A tryptophan on a strand stands out in an otherwise helical site on the target, a RelE/ParE family toxin from a Bacteroidota type II toxin-antitoxin system. The binder is a 126-residue nanobody, numbered sequentially rather than by an antibody scheme. All structures and binding effects here are computed, and none has been tested experimentally.

Target sequence: MALKIEWTANAIEDYKQVVDYLLKEWPLKVAADFVNNLEERVDNLNSFPNIGMASLKDPSIRSIVITKHNKLYYRNSPGKIEILGIFDTRQSPGKNKYD

Starting nanobody: QVQLVESGGGLVQPGGSLRLSCAASGSTSGVSINGWYRQAPGKQRELVAHIYRGGSTKYADSVKGRFTISRDNAKNTVYLQMNSLKPEDTAVYYCNELRVGLPITSTSSFRLYESWGQGTQVTVSS

## Trial 1: V31P

The starting design, the current lead for now, has no reliable pose, so the contacts of its CDR1 residue Val31 are unknown. In our modeling, V31P is predicted to weaken binding. Proline restricts the backbone, but no dependable pose emerges to show whether that is the cause.

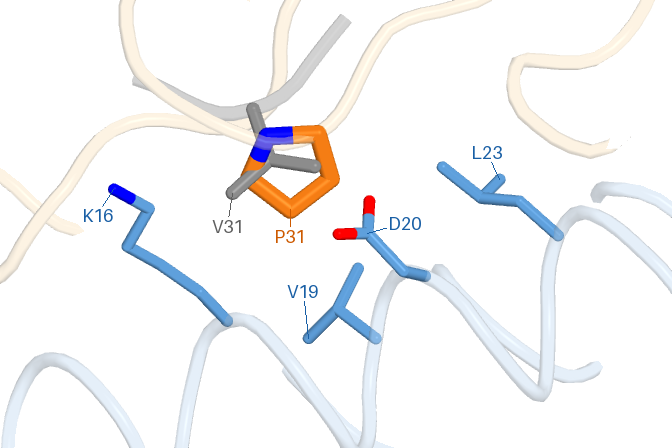
V31P, with the old side chain in gray, the new one in orange, and target Lys16, Val19, Asp20 and Leu23 in blue. Only one of the repeated predictions is pictured each time, with dashes for its possible hydrogen bonds; only those that persist from model to model count as bonds in the text.

## Trial 2: G101D/F110Y/R111L

These replacements fall in CDR3, at positions with no established partners. Under G101D/F110Y/R111L, predicted affinity goes down. The loop becomes more negative, but its placement stays uncertain and no single replacement can be blamed.

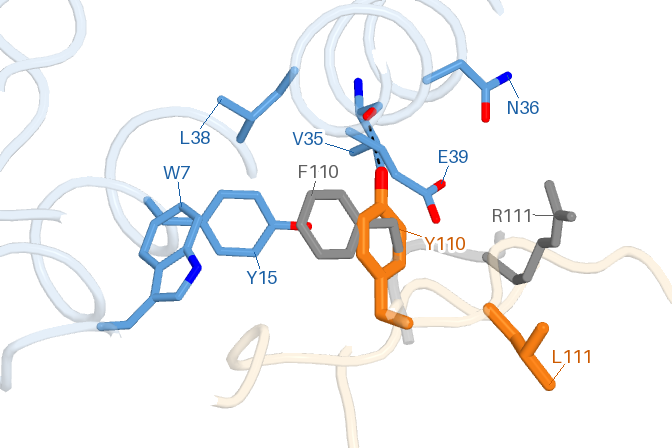
F110Y/R111L near target Trp7, Tyr15, Val35, Leu38 and Glu39.

## Trial 3: R53H/G101D/P103Y

Arg53 in CDR2 changes along with Gly101 and Pro103 in CDR3, all without known contacts. Should this set be adopted, the target is expected to be held more weakly. The pose is too uncertain to supply a reason.

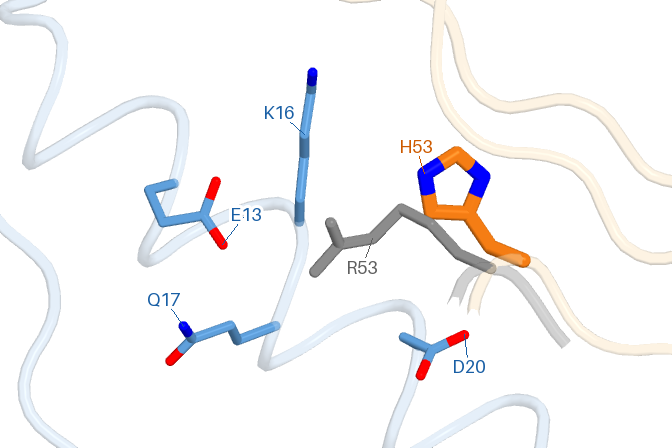
R53H near target Glu13, Lys16, Gln17 and Asp20.

## Trial 4: V31E

Binder Val31, still unplaced, becomes glutamate. Our calculations predict that V31E leaves binding about the same, and it is not kept. No reliable partner appears for the new charge.

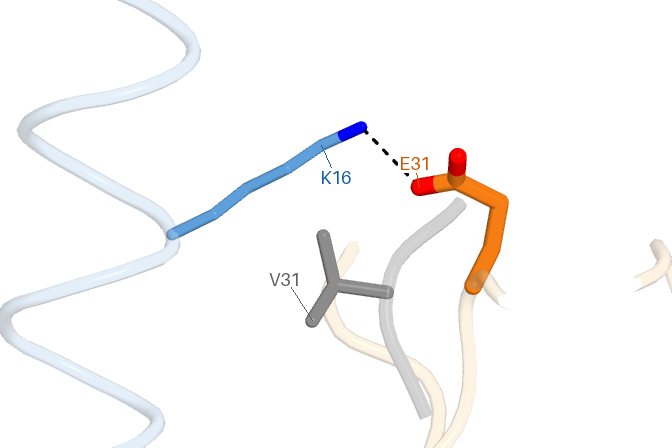
V31E near target Lys16, with the old binder laid onto the new pose.

## Trial 5: L102Y

Leu102 in CDR3, whose contacts are unknown, becomes a bulkier aromatic residue. Under L102Y, computed affinity falls. Without a settled pose, the loss goes unexplained.

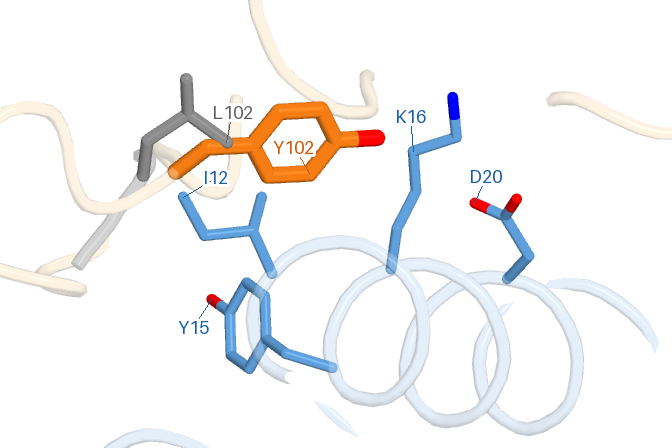
L102Y near target Ile12, Tyr15, Lys16 and Asp20.

## Trial 6: F110Y

Phe110 in CDR3, with no assigned partners, gains a hydroxyl. With F110Y, the target is expected to be held about equally tightly, so the current lead stays. Tyr110 does find a defined place, against target Trp7, Tyr15, Val35, Leu38 and Glu39. This largely nonpolar patch plausibly suits a ring, though the hydroxyl brings no clear advantage.

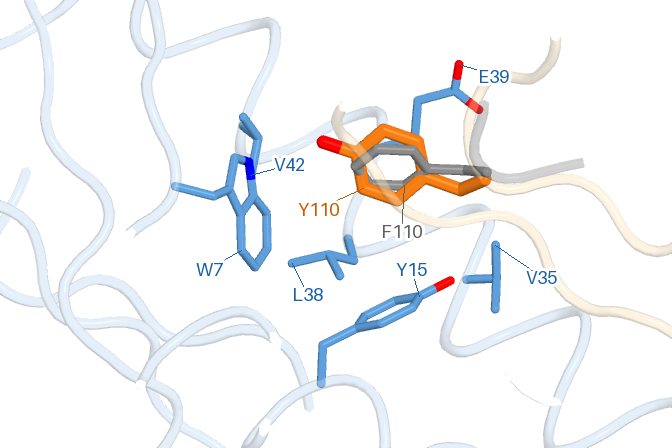
F110Y near target Trp7, Tyr15, Val35, Leu38 and Glu39.

## Trial 7: Y52H/R53D/F110Y

F110Y is combined with replacements of CDR2 residues Tyr52 and Arg53, neither reliably placed. The combination is predicted to leave binding essentially unchanged and is not carried forward. The pose is uncertain, so the Tyr110 contacts of trial 6 cannot be assumed here.

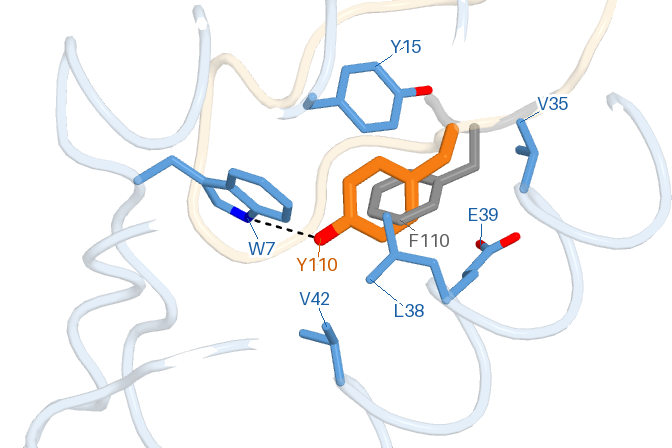
F110Y within the triple replacement, near target Trp7, Tyr15, Leu38 and Glu39.

## Trial 8: I33V/K58V/P103V

Valine replaces one residue in each CDR, none with established contacts. Under I33V/K58V/P103V, modeled affinity goes down. No trustworthy interface emerges to explain why.

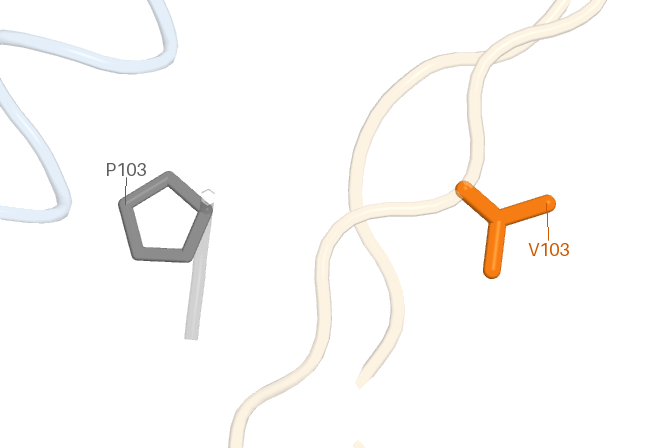
P103V, with the old binder laid onto the new pose and no target residue close enough to draw.

## Trial 9: S32M

Ser32 in CDR1, small, polar and without known partners, becomes methionine. Should S32M be adopted, the target is predicted to be held far more tightly, and this design becomes the current lead.

The nanobody now has a defined pose, with Met32 lying against target Lys16, Val19, Asp20 and Leu23 along one face of a helix. A long, flexible, nonpolar side chain can cover the valine and leucine, as well as the carbon stems of the charged residues, where serine has little to offer. That packing probably anchors the binder.

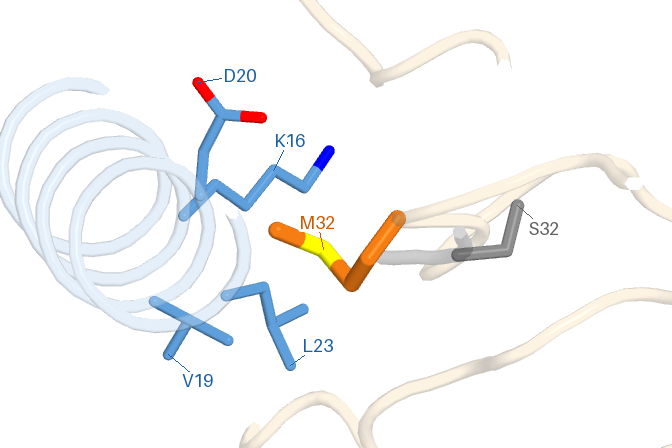
S32M near target Lys16, Val19, Asp20 and Leu23.

## Trial 10: S29F/R53Y/F110L

In the current lead, Ser29 of CDR1 makes no consistent contact, while Arg53 forms a salt bridge with target Glu13 and rests on Lys16. Binder Phe110 sits against target Trp7, Tyr15, Leu38 and Glu39, with a backbone hydrogen bond to Tyr15. In our modeling, S29F/R53Y/F110L is predicted to strengthen binding, and all three replacements join the current lead.

Binder Tyr53 hydrogen-bonds to target Glu13, lies along Glu13, Lys16 and Asp20, and makes a backbone hydrogen bond to Asp20, as its neighbor Gly54 now does. Binder Leu110 gives up target Trp7, keeps the other contacts and adds a backbone hydrogen bond to Glu39. Binder Val100 moves from target Val35 to Val19, and Phe29 of the binder has no steady partner. The added hydrogen bonds and helix coverage may outweigh the lost salt bridge, but the individual contributions cannot be separated.

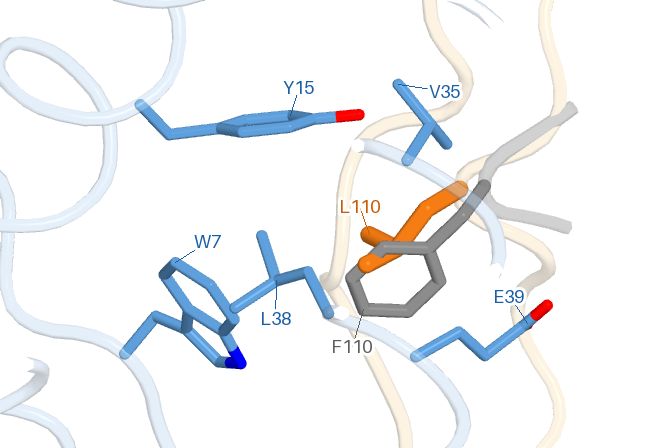
F110L near target Trp7, Tyr15, Val35, Leu38 and Glu39.

## Trial 11: G101S/S109A/L112I

In CDR3, Gly101 grazes target Tyr15, Ser109 grazes target Glu39, and Leu112 rests on target Ala31, Ala32 and Val35. Under G101S/S109A/L112I, predicted affinity drops sharply.

Ser101 gains a backbone hydrogen bond to target Tyr15 and Ala109 stays marginal, while Ile112 now meets target Leu28 and Ala32. Binder Met32 loses target Lys16, Val19 and Asp20, with binder Val31 taking over the first two. Disturbing this anchor probably costs more than the new bond returns.

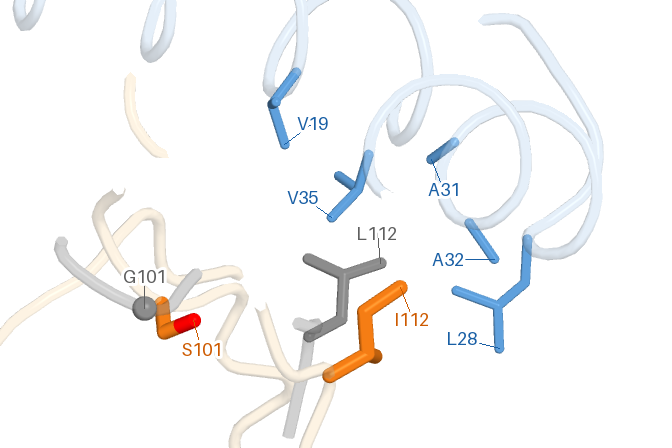
L112I/G101S near target Val19, Leu28, Ala31, Ala32 and Val35.

## Trial 12: L112M

Only binder Leu112, which covers target Ala31, Ala32 and Val35, changes here. With L112M, the target is expected to be held more weakly. Met112 keeps both alanines but trades Val35 for Leu28, and binder Leu110 loses its backbone hydrogen bond to target Glu39. Both side chains are nonpolar, so leucine's shape seems to be what seats this stretch of CDR3.

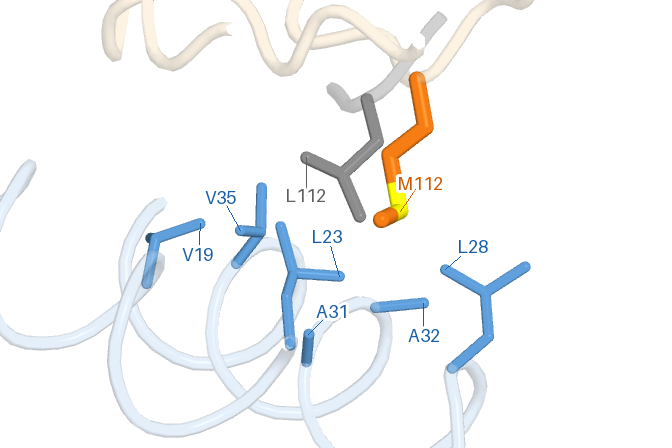
L112M near target Leu28, Ala31, Ala32 and Val35.

## Trial 13: L98V/I104L/L112M

In CDR3, Leu98 touches target Leu23, Ile104 has no steady partner, and Leu112 covers target Ala31, Ala32 and Val35. Our calculations predict that L98V/I104L/L112M greatly weakens binding.

Val98 meets target Leu28 instead of Leu23, Leu104 stays unengaged, and Met112 holds only the alanines. Binder Met32 loses the same three contacts as in trial 11. The loss exceeds that of L112M alone, perhaps because the shorter Val98 lets the interface slip, although that replacement is not isolated.

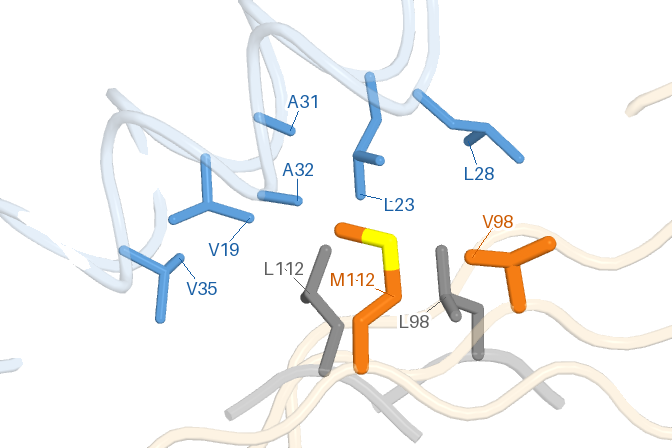
L112M/L98V near target Leu23, Leu28, Ala31, Ala32 and Val35.

## Trial 14: S56D

Ser56 in CDR2, which just brushes target Lys24, becomes aspartate. Under S56D, computed affinity falls steeply. Asp56 forms a salt bridge with that lysine, yet binder Met32 comes away from target Lys16, Val19 and Asp20. Surface salt bridges often add little because water competes for both charges, and this one may draw the binder out of more valuable packing.

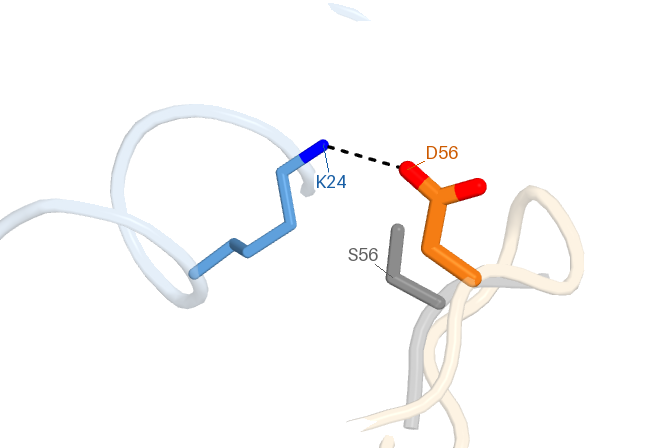
S56D near target Lys24.

## Trial 15: L98V/T105S/L112M

Binder Leu98, on target Leu23, and binder Leu112, on target Ala31, Ala32 and Val35, change together with Thr105, a CDR3 residue without a steady contact. Should this set be adopted, the target is predicted to be held far more weakly.

Val98 only skims target Leu28, Met112 trades target Val35 for Leu28, and Ser105 remains unengaged. Binder Pro103 gains a backbone hydrogen bond to target Trp7, but binder Met32 again loses three partners. The resemblance to trial 13 suggests that the shared L98V/L112M pair is responsible.

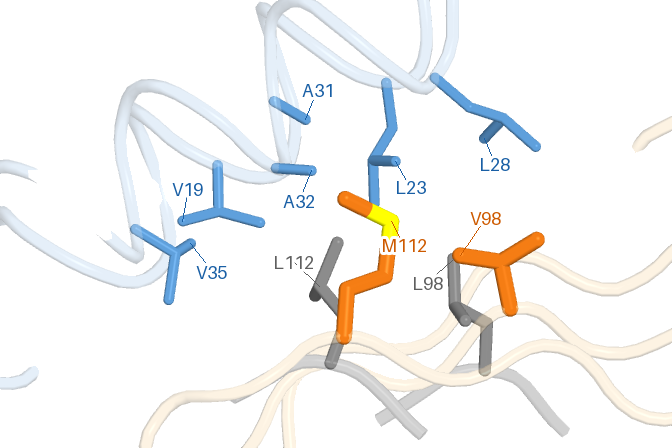
L112M/L98V near target Val19, Leu23, Leu28, Ala31, Ala32 and Val35.

## Trial 16: I33P/G54L/L98I

Binder Ile33 and Leu98 both lean on target Leu23, and binder Gly54 makes a backbone hydrogen bond to target Asp20. In our modeling, I33P/G54L/L98I is predicted to weaken binding severely. No reliable pose remains. Proline beside the Met32 anchor, or a bulky residue in place of glycine, could distort the loops, but there are no contacts to confirm either idea.

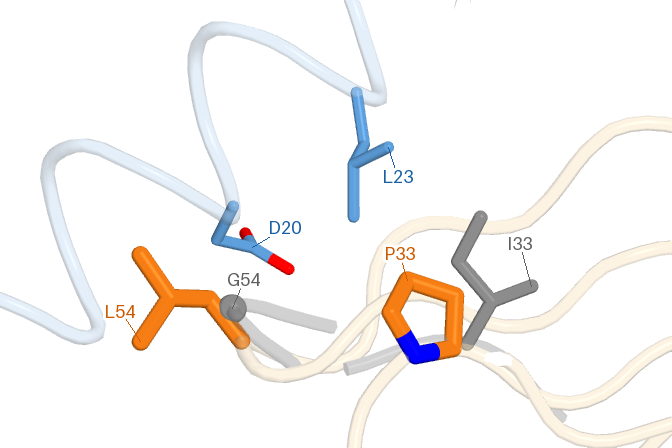
G54L/I33P near target Asp20 and Leu23.

## Trial 17: I33V/S108Y/L112N

Binder Ile33 touches target Leu23, Ser108 of CDR3 grazes target Glu39, and Leu112 covers target Ala31, Ala32 and Val35. Under I33V/S108Y/L112N, predicted affinity goes down sharply.

Val33 and Tyr108 keep their predecessors' contacts, but Asn112 finds no steady partner. The pose shifts, and binder Leu110 loses target Tyr15 and Leu38. A polar amide facing a nonpolar patch is the likeliest cause, though it is not tested alone.

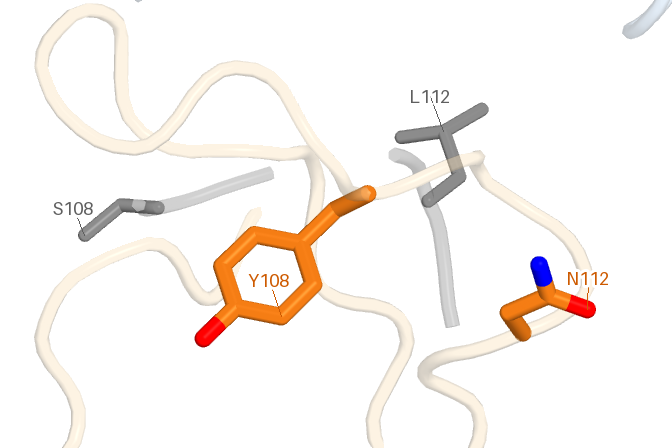
L112N/S108Y, with the old binder laid onto the new pose and no target residue close enough to draw.

## What the predictions favor

The best design is that of trial 10, carrying S29F/S32M/R53Y/F110L. It is predicted to bind far better than the start, with moderate confidence in its modeled interface.

Final nanobody: QVQLVESGGGLVQPGGSLRLSCAASGSTFGVMINGWYRQAPGKQRELVAHIYYGGSTKYADSVKGRFTISRDNAKNTVYLQMNSLKPEDTAVYYCNELRVGLPITSTSSLRLYESWGQGTQVTVSS

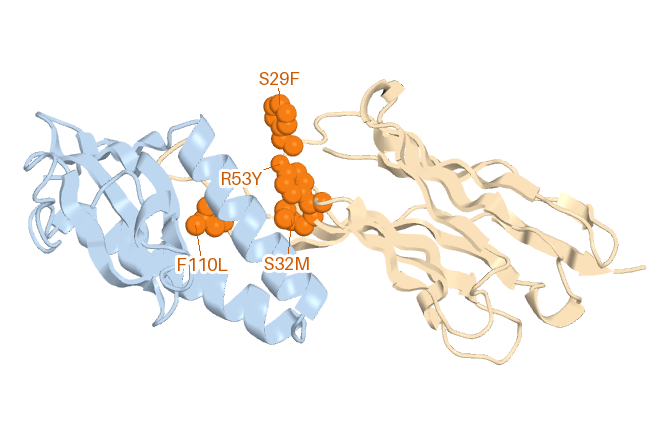
The final complex, with the target in pale blue, the binder in pale orange and the side chains that differ from the start as orange spheres.

Above all, the predictions favor a long nonpolar side chain at binder position 32, where methionine covers target Lys16, Val19, Asp20 and Leu23. Binder Ile33, Tyr52 and Leu98 also gather around target Leu23. Beside them, binder Tyr53 and Gly54 supply hydrogen bonds to the acidic target pair Glu13 and Asp20, and binder Lys58 bonds to the backbone of target Lys24.

In CDR3, the favored residues are nonpolar: Val100 on target Tyr15 and Val19, Leu102 on target Lys16, and Pro103 on target Trp7 and Ile12. Position 110 accommodates leucine or an aromatic ring against target Tyr15, Leu38 and Glu39. Position 112 looks more selective for leucine, since every alternative tried loses target Val35. Binder Phe29 has no demonstrated role.

The predictions argue against replacing binder Leu112, placing aspartate at position 56 and, on the evidence of combined replacements only, altering Ile33, Gly54 or Leu98. In these models, a new salt bridge or hydrogen bond never makes up for dislodging Met32.